Client: The target is a DUF1330 domain-containing protein from Pseudomonadota: MLKNKAAYLLFSFSQSENMKGFGTYARIADVILKKFGGELIIAGANASSISTFEGCWPAETGLSMIQFPSRQHLEDFWNCTEYQEIIEMRTNILKPNFTIGFSNK

The starting nanobody is: QLQLVETGGGLVKPGGSLRLSCVVSGFSVSTSVMAWVRQAPGKELEWVSSILGKSGFTYYEDSVKGRFTISTDNAKNTLYLQMSSLKPEDTAVYYCARLGSGDGSGGNDHWGQGTQVTVSS

A model of the two together, with the target as the first chain:
């Protein structure tokens, strides 16, 4: 079956002055993410590495992307009790601008 | 007022065991993400283990897997770290921490004062 399409979790966040505790979140999240076949493919592109060609991109705002084997894997990761329990560890440090999931046609 | 008080540290020979305790007040371990973090002399802080209070899932740094066990006693509002097969490289000050919790308070991490563990012949 050639139609088992990869899915992507794209999330953008305000870059906090205080990153204390993010390393611990990241370690736990990495363990959880791997249970669902996830792979972090863009790790926190920051404002200095982002060019805005059209539209508005907020100052001090970063971007990360995780690839999953399918939309179902991505949705199962997001909704699992383990990840939901640690979400606020991230959002207290990296304030969300948006978090979206998508896949190829 | 949040307080975390670690006890149980001490001097132990390689291969020995210790159990660290962290008595918590001002919040519940049963709804918090709790952690042990350590700092060896001259080194950066190193995350050791976490437990998710609501679900009970546990996580460990690779170097301590199979030797350390994190747990809670919700009735006593206490976090534990059972350490066994201790090695000289486990020598550090061990801190109990509540990590940015899911209560929406904008909560920063809270830490205890630490307890010294020394593994030496």
């Amino acid at each position: 079956m050639l139609k088992n399409k990869a899915a992507y979790l794209l999330f953008s966040f305000s870059q906090s002055e205080n990153m204390k505790g993010f390393g611990t979140y990241a370690r736990i999240a990495d363990v959880i993410l791997k249970k669902f076949g996830g792979e972090l493919i863009i790790a926190g592109a920051n404002a200095s590495s982002i060019s805005t060609f059209e539209g508005c991109w907020p100052a001090e705002t970063g971007l990360s992307m995780i690839q999953f084997p399918s939309r179902q894997h991505l949705e199962d990761f997001w909704n699992c009790t383990e990840y939901q329990e640690i979400i606020e560890m991230r959002t207290n440090i990296l304030k969300p601008n948006f978090t979206i999931g998508f896949s190829n046609k | 007022q949040l307080q975390l008080v670690e006890t149980g540290g001490g001097l132990v020979k390689p291969g020995g065991s210790l159990r660290l305790s962290c008595v918590v007040s001002g919040f519940s371990v049963s709804t918090s993400v709790m952690a042990w973090v350590r700092q060896a002399p001259g080194k950066e802080l190193e995350w050791v283990s976490s437990i998710l209070g609501k679900s009970g899932f546990t996580y460990y740094e690779d170097s301590v897997k199979g030797r350390f066990t994190i747990s809670t006693d919700n009735a006593k509002n206490t976090l534990y770290l059972q350490m066994s097969s201790l090695k000289p490289e486990d020598t550090a000050v061990y801190y109990c921490a509540r990590l940015g919790s899911g209560d929406g308070s904008g909560g920063n991490d809270h830490w205890g004062q630490g307890t010294q563990v020394t593994v030496s012949s």

Consultant: All structures and outcomes here are computed predictions, and none is a laboratory measurement.

Client: Numbering sequentially along each chain, the first round changes binder lysine 54 to aspartate and tyrosine 59 to asparagine, both in CDR2. Lys54 rests against target Glu85 and hydrogen-bonds to it through the backbone. Tyr59 covers target Ile28, Val31 and Ile32 and hydrogen-bonds to Glu82. What happens?

Consultant: The predicted effect is strongly negative, leaving no reliable pose. Aspartate may repel Glu85, and asparagine probably covers the hydrophobic patch poorly, but their effects can't be separated.

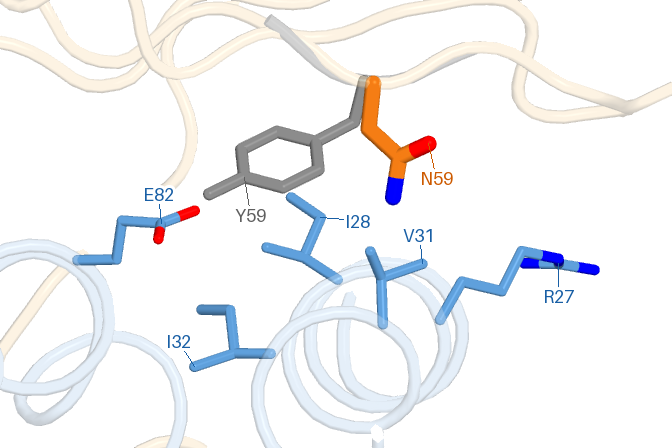
Tyrosine 59 (gray) to asparagine (orange), overlaid on the earlier pose, with target Ile28, Val31, Ile32 and Glu82 in blue. In every panel, a dashed line is a polar contact in that particular model; only those that persist from model to model count as bonds in the text.

Client: What about serine 55 to tyrosine with phenylalanine 57 to tyrosine? In CDR2, Ser55 hydrogen-bonds to target Glu85 through both backbone and side chain, while Phe57 leans on Glu82.

Consultant: Computed binding drops sharply, and no dependable complex emerges. A bulky ring probably can't put its hydroxyl where serine does, though the change at 57 may contribute.

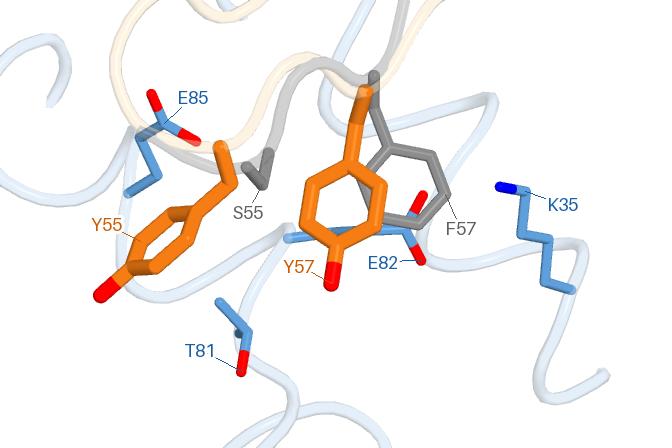
Serine 55 and phenylalanine 57 each to tyrosine, with target Lys35, Thr81, Glu82 and Glu85.

Client: And glycine 107 to lysine, in CDR3? The glycine only grazes target Asn92.

Consultant: That is predicted to be harmless, but brings no gain and isn't kept. The lysine merely brushes target Asn18, which suggests a peripheral position.

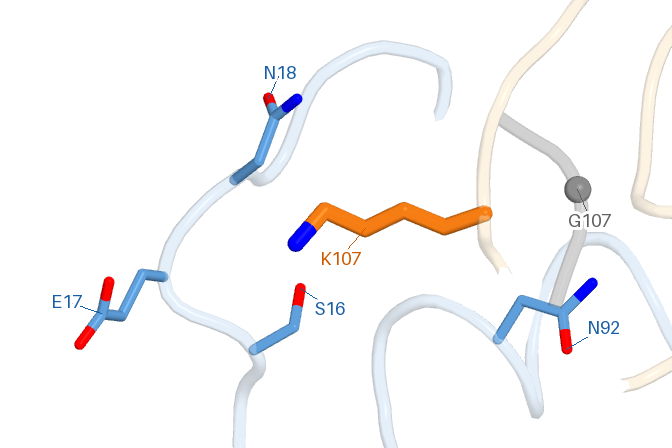
Glycine 107 to lysine, with target Asn18 and Asn92.

Client: Next come leucine 52 to glycine in CDR2 and glycine 100 to arginine in CDR3. Leu52 sits against target Glu82, Glu85 and Ile86, while Gly100 hardly reaches Met89 and Asn92.

Consultant: The pair comes out ahead in the prediction and becomes the baseline. Gly52 just skims target Glu85, as Arg100 does Glu88. Binder Val33 gains contact with Glu85, and binder Ser55 with Thr81 and Glu82, although Tyr59 loses its hydrogen bond to Glu82. Removing leucine may let CDR2 settle closer, and arginine may suit the acidic surface; either could be responsible.

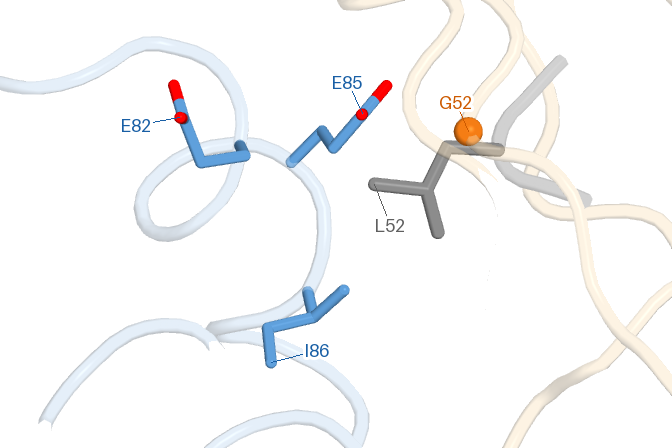
Leucine 52 to glycine, with target Glu82, Glu85 and Ile86.

Client: From there, what of serine 55 to lysine and aspartate 103 to isoleucine? Ser55 now touches target Thr81 and Glu82 while holding Glu85. Asp103, in CDR3, brushes target Asn92.

Consultant: The calculation strongly disfavors them and finds no convincing pose. Lysine's charge might seem suited to glutamates, but its length probably doesn't fit the serine's niche. The isoleucine could also matter.

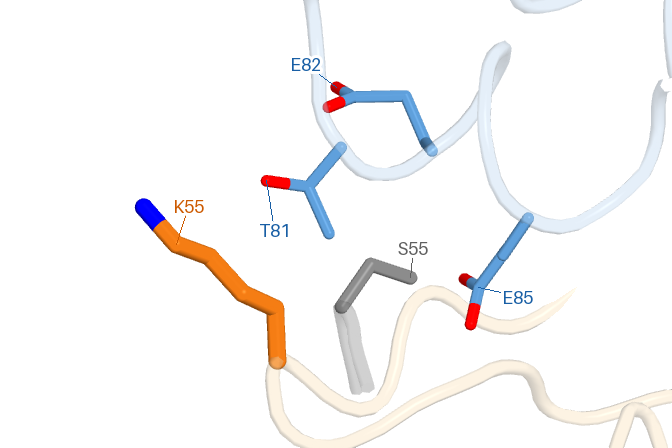
Serine 55 to lysine, overlaid on the earlier pose, with target Thr81, Glu82 and Glu85.

Client: Suppose serine 55 to tyrosine comes with serine 101 to glycine. Ser55 has those same contacts, and the backbone of Ser101, in CDR3, hydrogen-bonds to target Asn92.

Consultant: This is predicted to be very harmful, and the binder's placement becomes uncertain. I suspect crowding at 55, though this round doesn't isolate it.

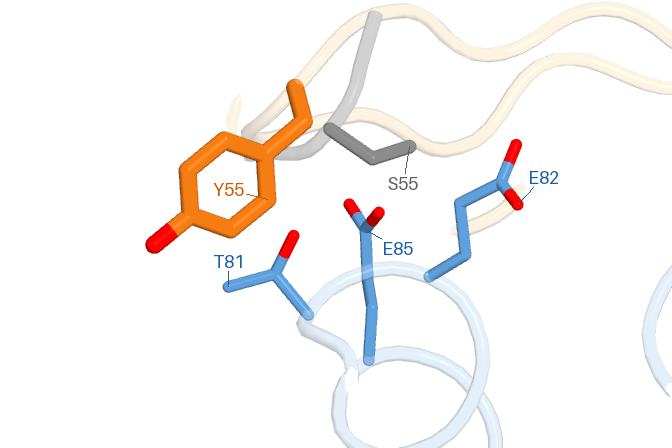
Serine 55 to tyrosine, with target Thr81, Glu82 and Glu85.

Client: How about serine 55 to lysine with tyrosine 59 to phenylalanine? The serine grips target Glu85, and the tyrosine covers Ile28, Val31 and Ile32.

Consultant: That falls far behind in the prediction, without a trustworthy pose. Phenylalanine keeps the ring, so lysine seems the likelier cause, but both may cost something.

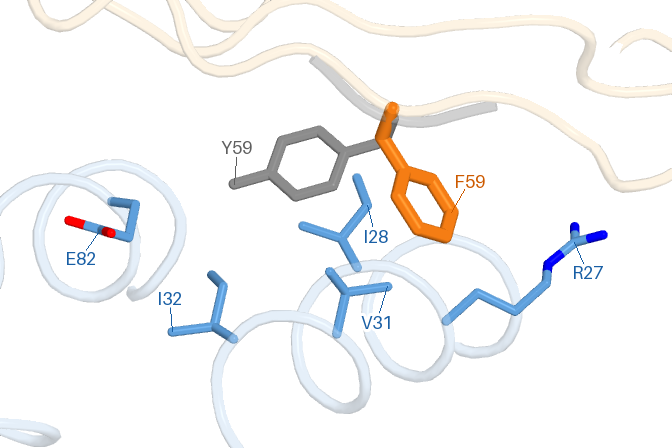
Tyrosine 59 to phenylalanine, overlaid on the earlier pose, with target Ile28, Val31 and Ile32.

Client: And glycine 52 to alanine with lysine 54 to proline? Gly52 skims target Glu85, and the Lys54 backbone hydrogen-bonds to it.

Consultant: Computed binding goes down steeply, with no clear bound arrangement. Proline has no backbone amide hydrogen to donate to Glu85, a plausible cause. Alanine's methyl group might also crowd the loop.

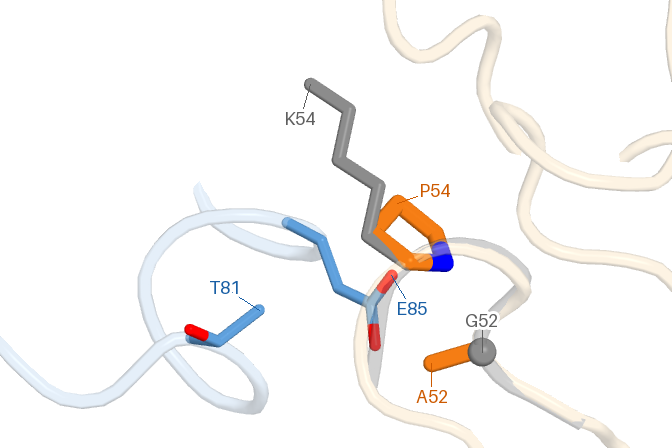
Glycine 52 to alanine and lysine 54 to proline, overlaid on the earlier pose, with target Thr81 and Glu85.

Client: In CDR3, what about arginine 100 to tyrosine and glycine 102 to valine? The old residues lightly touch target Glu88 and Asn92, respectively.

Consultant: The predicted effect is heavily negative. Tyr100 meets target Met89 and hydrogen-bonds to Asn92, and Val102 grazes Glu88. But the binder shifts, losing backbone hydrogen bonds from its Gly53 to Glu85 and its Ser101 to Asn92. The new contacts seem to come at the expense of the overall fit.

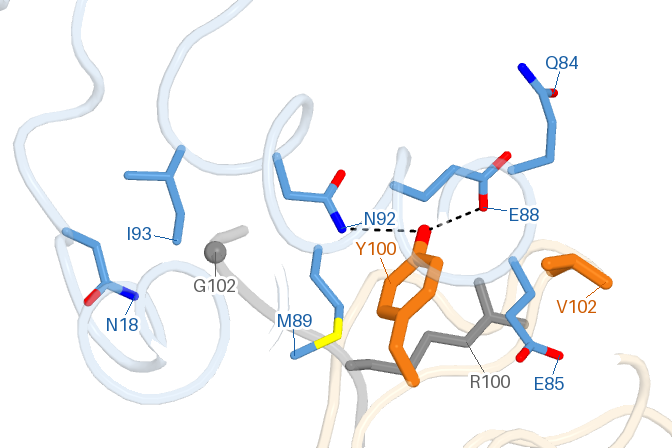
Arginine 100 to tyrosine and glycine 102 to valine, with target Glu88, Met89 and Asn92.

Client: What does tyrosine 59 to tryptophan do alone, where the tyrosine lies over target Ile28, Val31 and Ile32?

Consultant: It is disfavored by the calculation. Tryptophan keeps those contacts and hydrogen-bonds to the Ile28 backbone, but binder Ser101 loses its bond to target Asn92. Perhaps the larger ring nudges the rest of the interface.

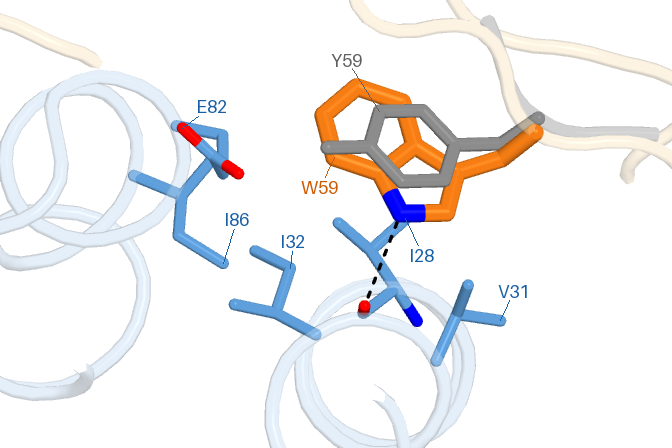
Tyrosine 59 to tryptophan, with target Ile28, Val31 and Ile32.

Client: Then serine 105 to proline? This CDR3 serine has no lasting contact with the target.

Consultant: Computed binding goes up, and the change joins the baseline. Proline makes no steady contact either, so direct contacts don't explain the gain. It may stiffen a glycine-rich loop in a useful shape.

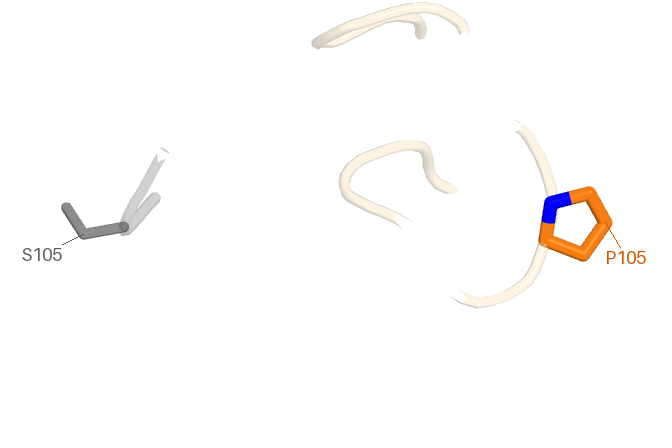
Serine 105 to proline, with the old binder overlaid on the new pose and no target residue near enough to draw.

Client: Next are phenylalanine 57 to arginine and arginine 100 to serine. In this baseline, Phe57 rests on target Lys35 and Glu82. Arg100 now forms a salt bridge with target Glu88, and its backbone hydrogen-bonds to Asn92 and the Met89 backbone.

Consultant: The pair comes out far behind in the prediction, with no credible pose. Serine can't form that salt bridge, and arginine at 57 may be repelled by Lys35. Either could contribute.

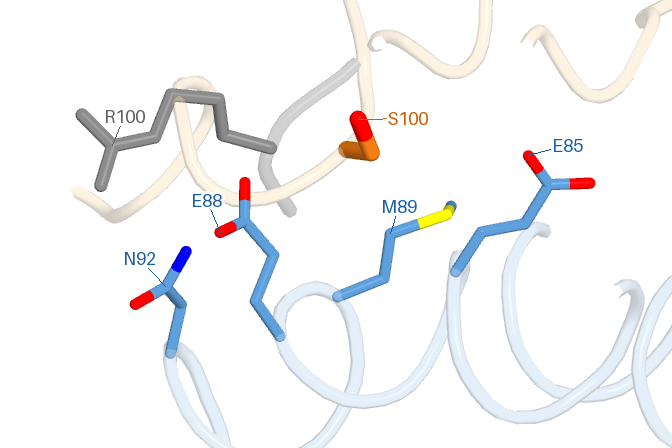
Arginine 100 to serine, overlaid on the earlier pose, with target Glu88, Met89 and Asn92.

Client: What about tyrosine 59 to phenylalanine by itself? The tyrosine still covers target Ile28, Val31 and Ile32.

Consultant: It is predicted to be harmful. The ring keeps Ile28 and Val31 but trades Ile32 for Arg27. Binder Phe57 swaps target Lys35 for Ile32, and the binder's framework Trp47 loses target Arg27 while gaining a hydrogen bond to Thr24. The hydroxyl may help position this group of aromatic rings.

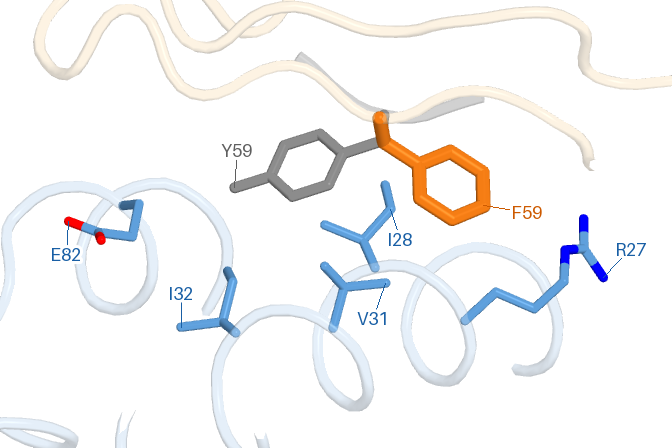
Tyrosine 59 to phenylalanine, with target Arg27, Ile28, Val31 and Ile32.

Client: And valine 33 to leucine with arginine 100 to tryptophan? Val33, in CDR1, touches target Glu85, while Arg100 bonds with Glu88, Met89 and Asn92.

Consultant: Computed binding goes down. Leu33 contacts target Ile86 and Met89 instead. Trp100 lies against Glu88, Met89 and Asn92 and hydrogen-bonds to Glu88. The added packing probably doesn't repay the lost salt bridge and backbone bonds, though leucine may share the blame.

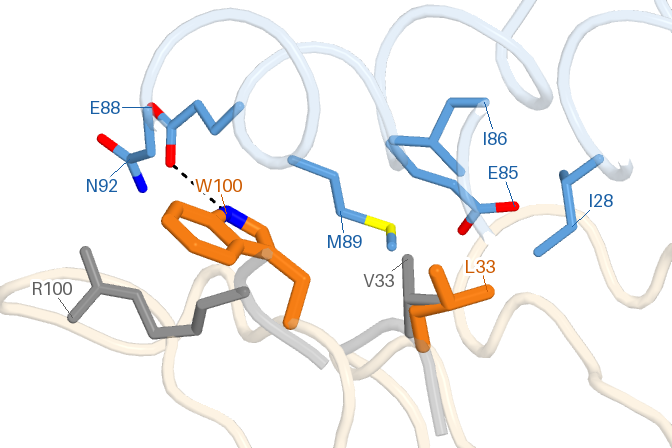
Valine 33 to leucine and arginine 100 to tryptophan, with target Glu85, Ile86, Glu88, Met89 and Asn92.

Client: How do serine 101 to glycine and glycine 102 to asparagine fare? Ser101 now rests on target Ile93, and Gly102 grazes Gly21.

Consultant: The calculation favors them, and both enter the baseline. Their target contacts are faint: Gly101 with Lys20, Gly21, Met89 and Ile93, and Asn102 with Lys20, Asn92 and Ile93. These don't explain the gain, but moving the glycine might ease the loop's turn.

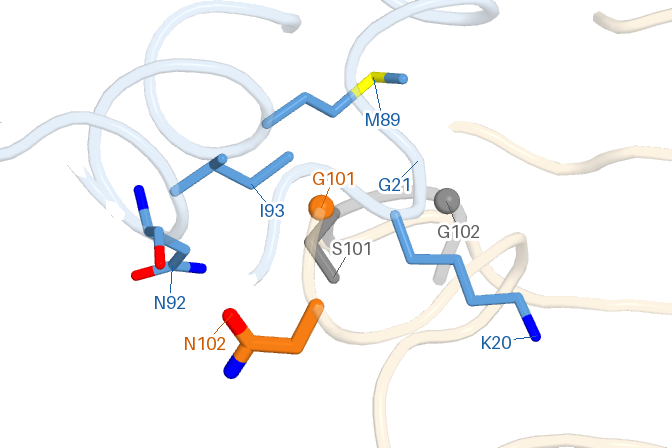
Serine 101 to glycine and glycine 102 to asparagine, with target Lys20, Gly21, Met89, Asn92 and Ile93.

Client: What of serine 55 to threonine? The serine still touches target Thr81 and Glu82, and bonds to Glu85 through backbone and side chain.

Consultant: The predicted effect is strongly negative. Threonine keeps the packing and the side-chain hydrogen bond but loses the backbone bond to Glu85. Even an extra methyl group seems to disturb this site, which fits the rounds that place lysine or tyrosine here.

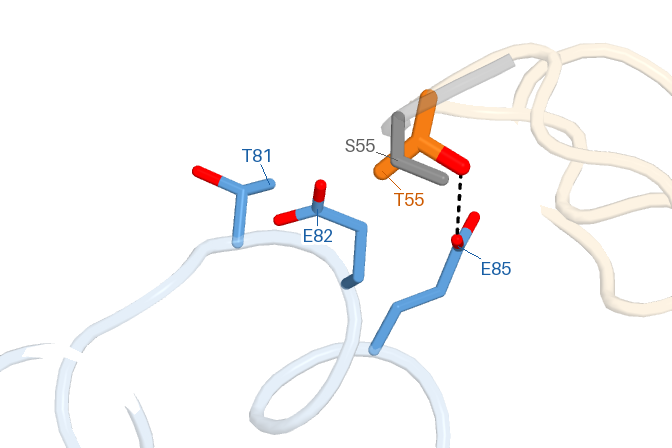
Serine 55 to threonine, with target Thr81, Glu82 and Glu85.

Client: And tyrosine 59 to histidine with glycine 104 to glutamate? Tyr59 covers target Ile28, Val31 and Ile32, while Gly104, in CDR3, brushes Lys20.

Consultant: Computed binding falls a long way. His59 trades Ile32 for target Arg27, and Glu104 lies against Lys20. Binder Phe57 gains contact with Val31, and binder Asn102 bonds to the backbone of target Asn92. Histidine repeats phenylalanine's shift in contacts and may be too polar for this patch, but the glutamate's share is unknown.

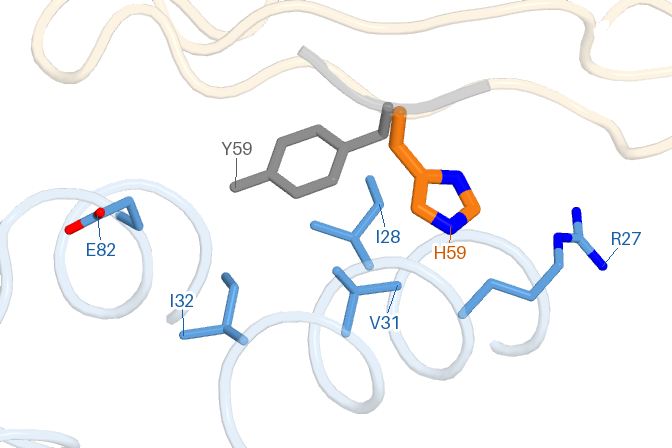
Tyrosine 59 to histidine, with target Arg27, Ile28, Val31 and Ile32.

Client: Which design is best overall?

Consultant: The one combining leucine 52 to glycine, glycine 100 to arginine, serine 101 to glycine, glycine 102 to asparagine and serine 105 to proline. It comes out far ahead of the start in the prediction, with a confidently modelled interface.

Its sequence is: QLQLVETGGGLVKPGGSLRLSCVVSGFSVSTSVMAWVRQAPGKELEWVSSIGGKSGFTYYEDSVKGRFTISTDNAKNTLYLQMSSLKPEDTAVYYCARLRGNDGPGGNDHWGQGTQVTVSS

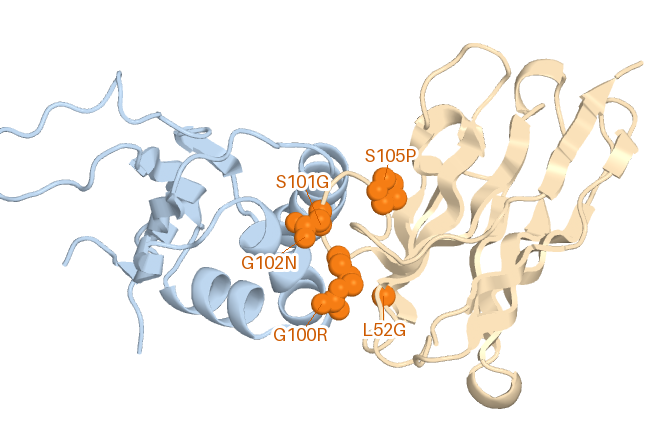
The whole final complex, with the target pale blue, the binder pale orange and side chains that differ from the start as orange spheres.

Client: So what does this target want from a binder?

Consultant: The predictions favor a compact CDR2 that holds target Glu85 with the backbones of Gly53, Lys54 and Ser55, plus the serine hydroxyl. Over the target's helical patch of Ile28, Val31 and Ile32, they prefer tyrosine at 59 to phenylalanine or tryptophan. Binder Trp47 adds packing against target Thr24 and Arg27, Phe57 against Lys35, and Val33 and Leu99 against Met89.

In CDR3, the favored design pairs a positive Arg100 with target Glu88, while Gly101, Asn102 and Pro105 probably help through loop shape. The calculations argue most clearly against anything larger than serine at 55. On the weaker evidence of paired changes, they also discourage proline or aspartate at 54, smaller polar residues at 59 and giving up the arginine at 100.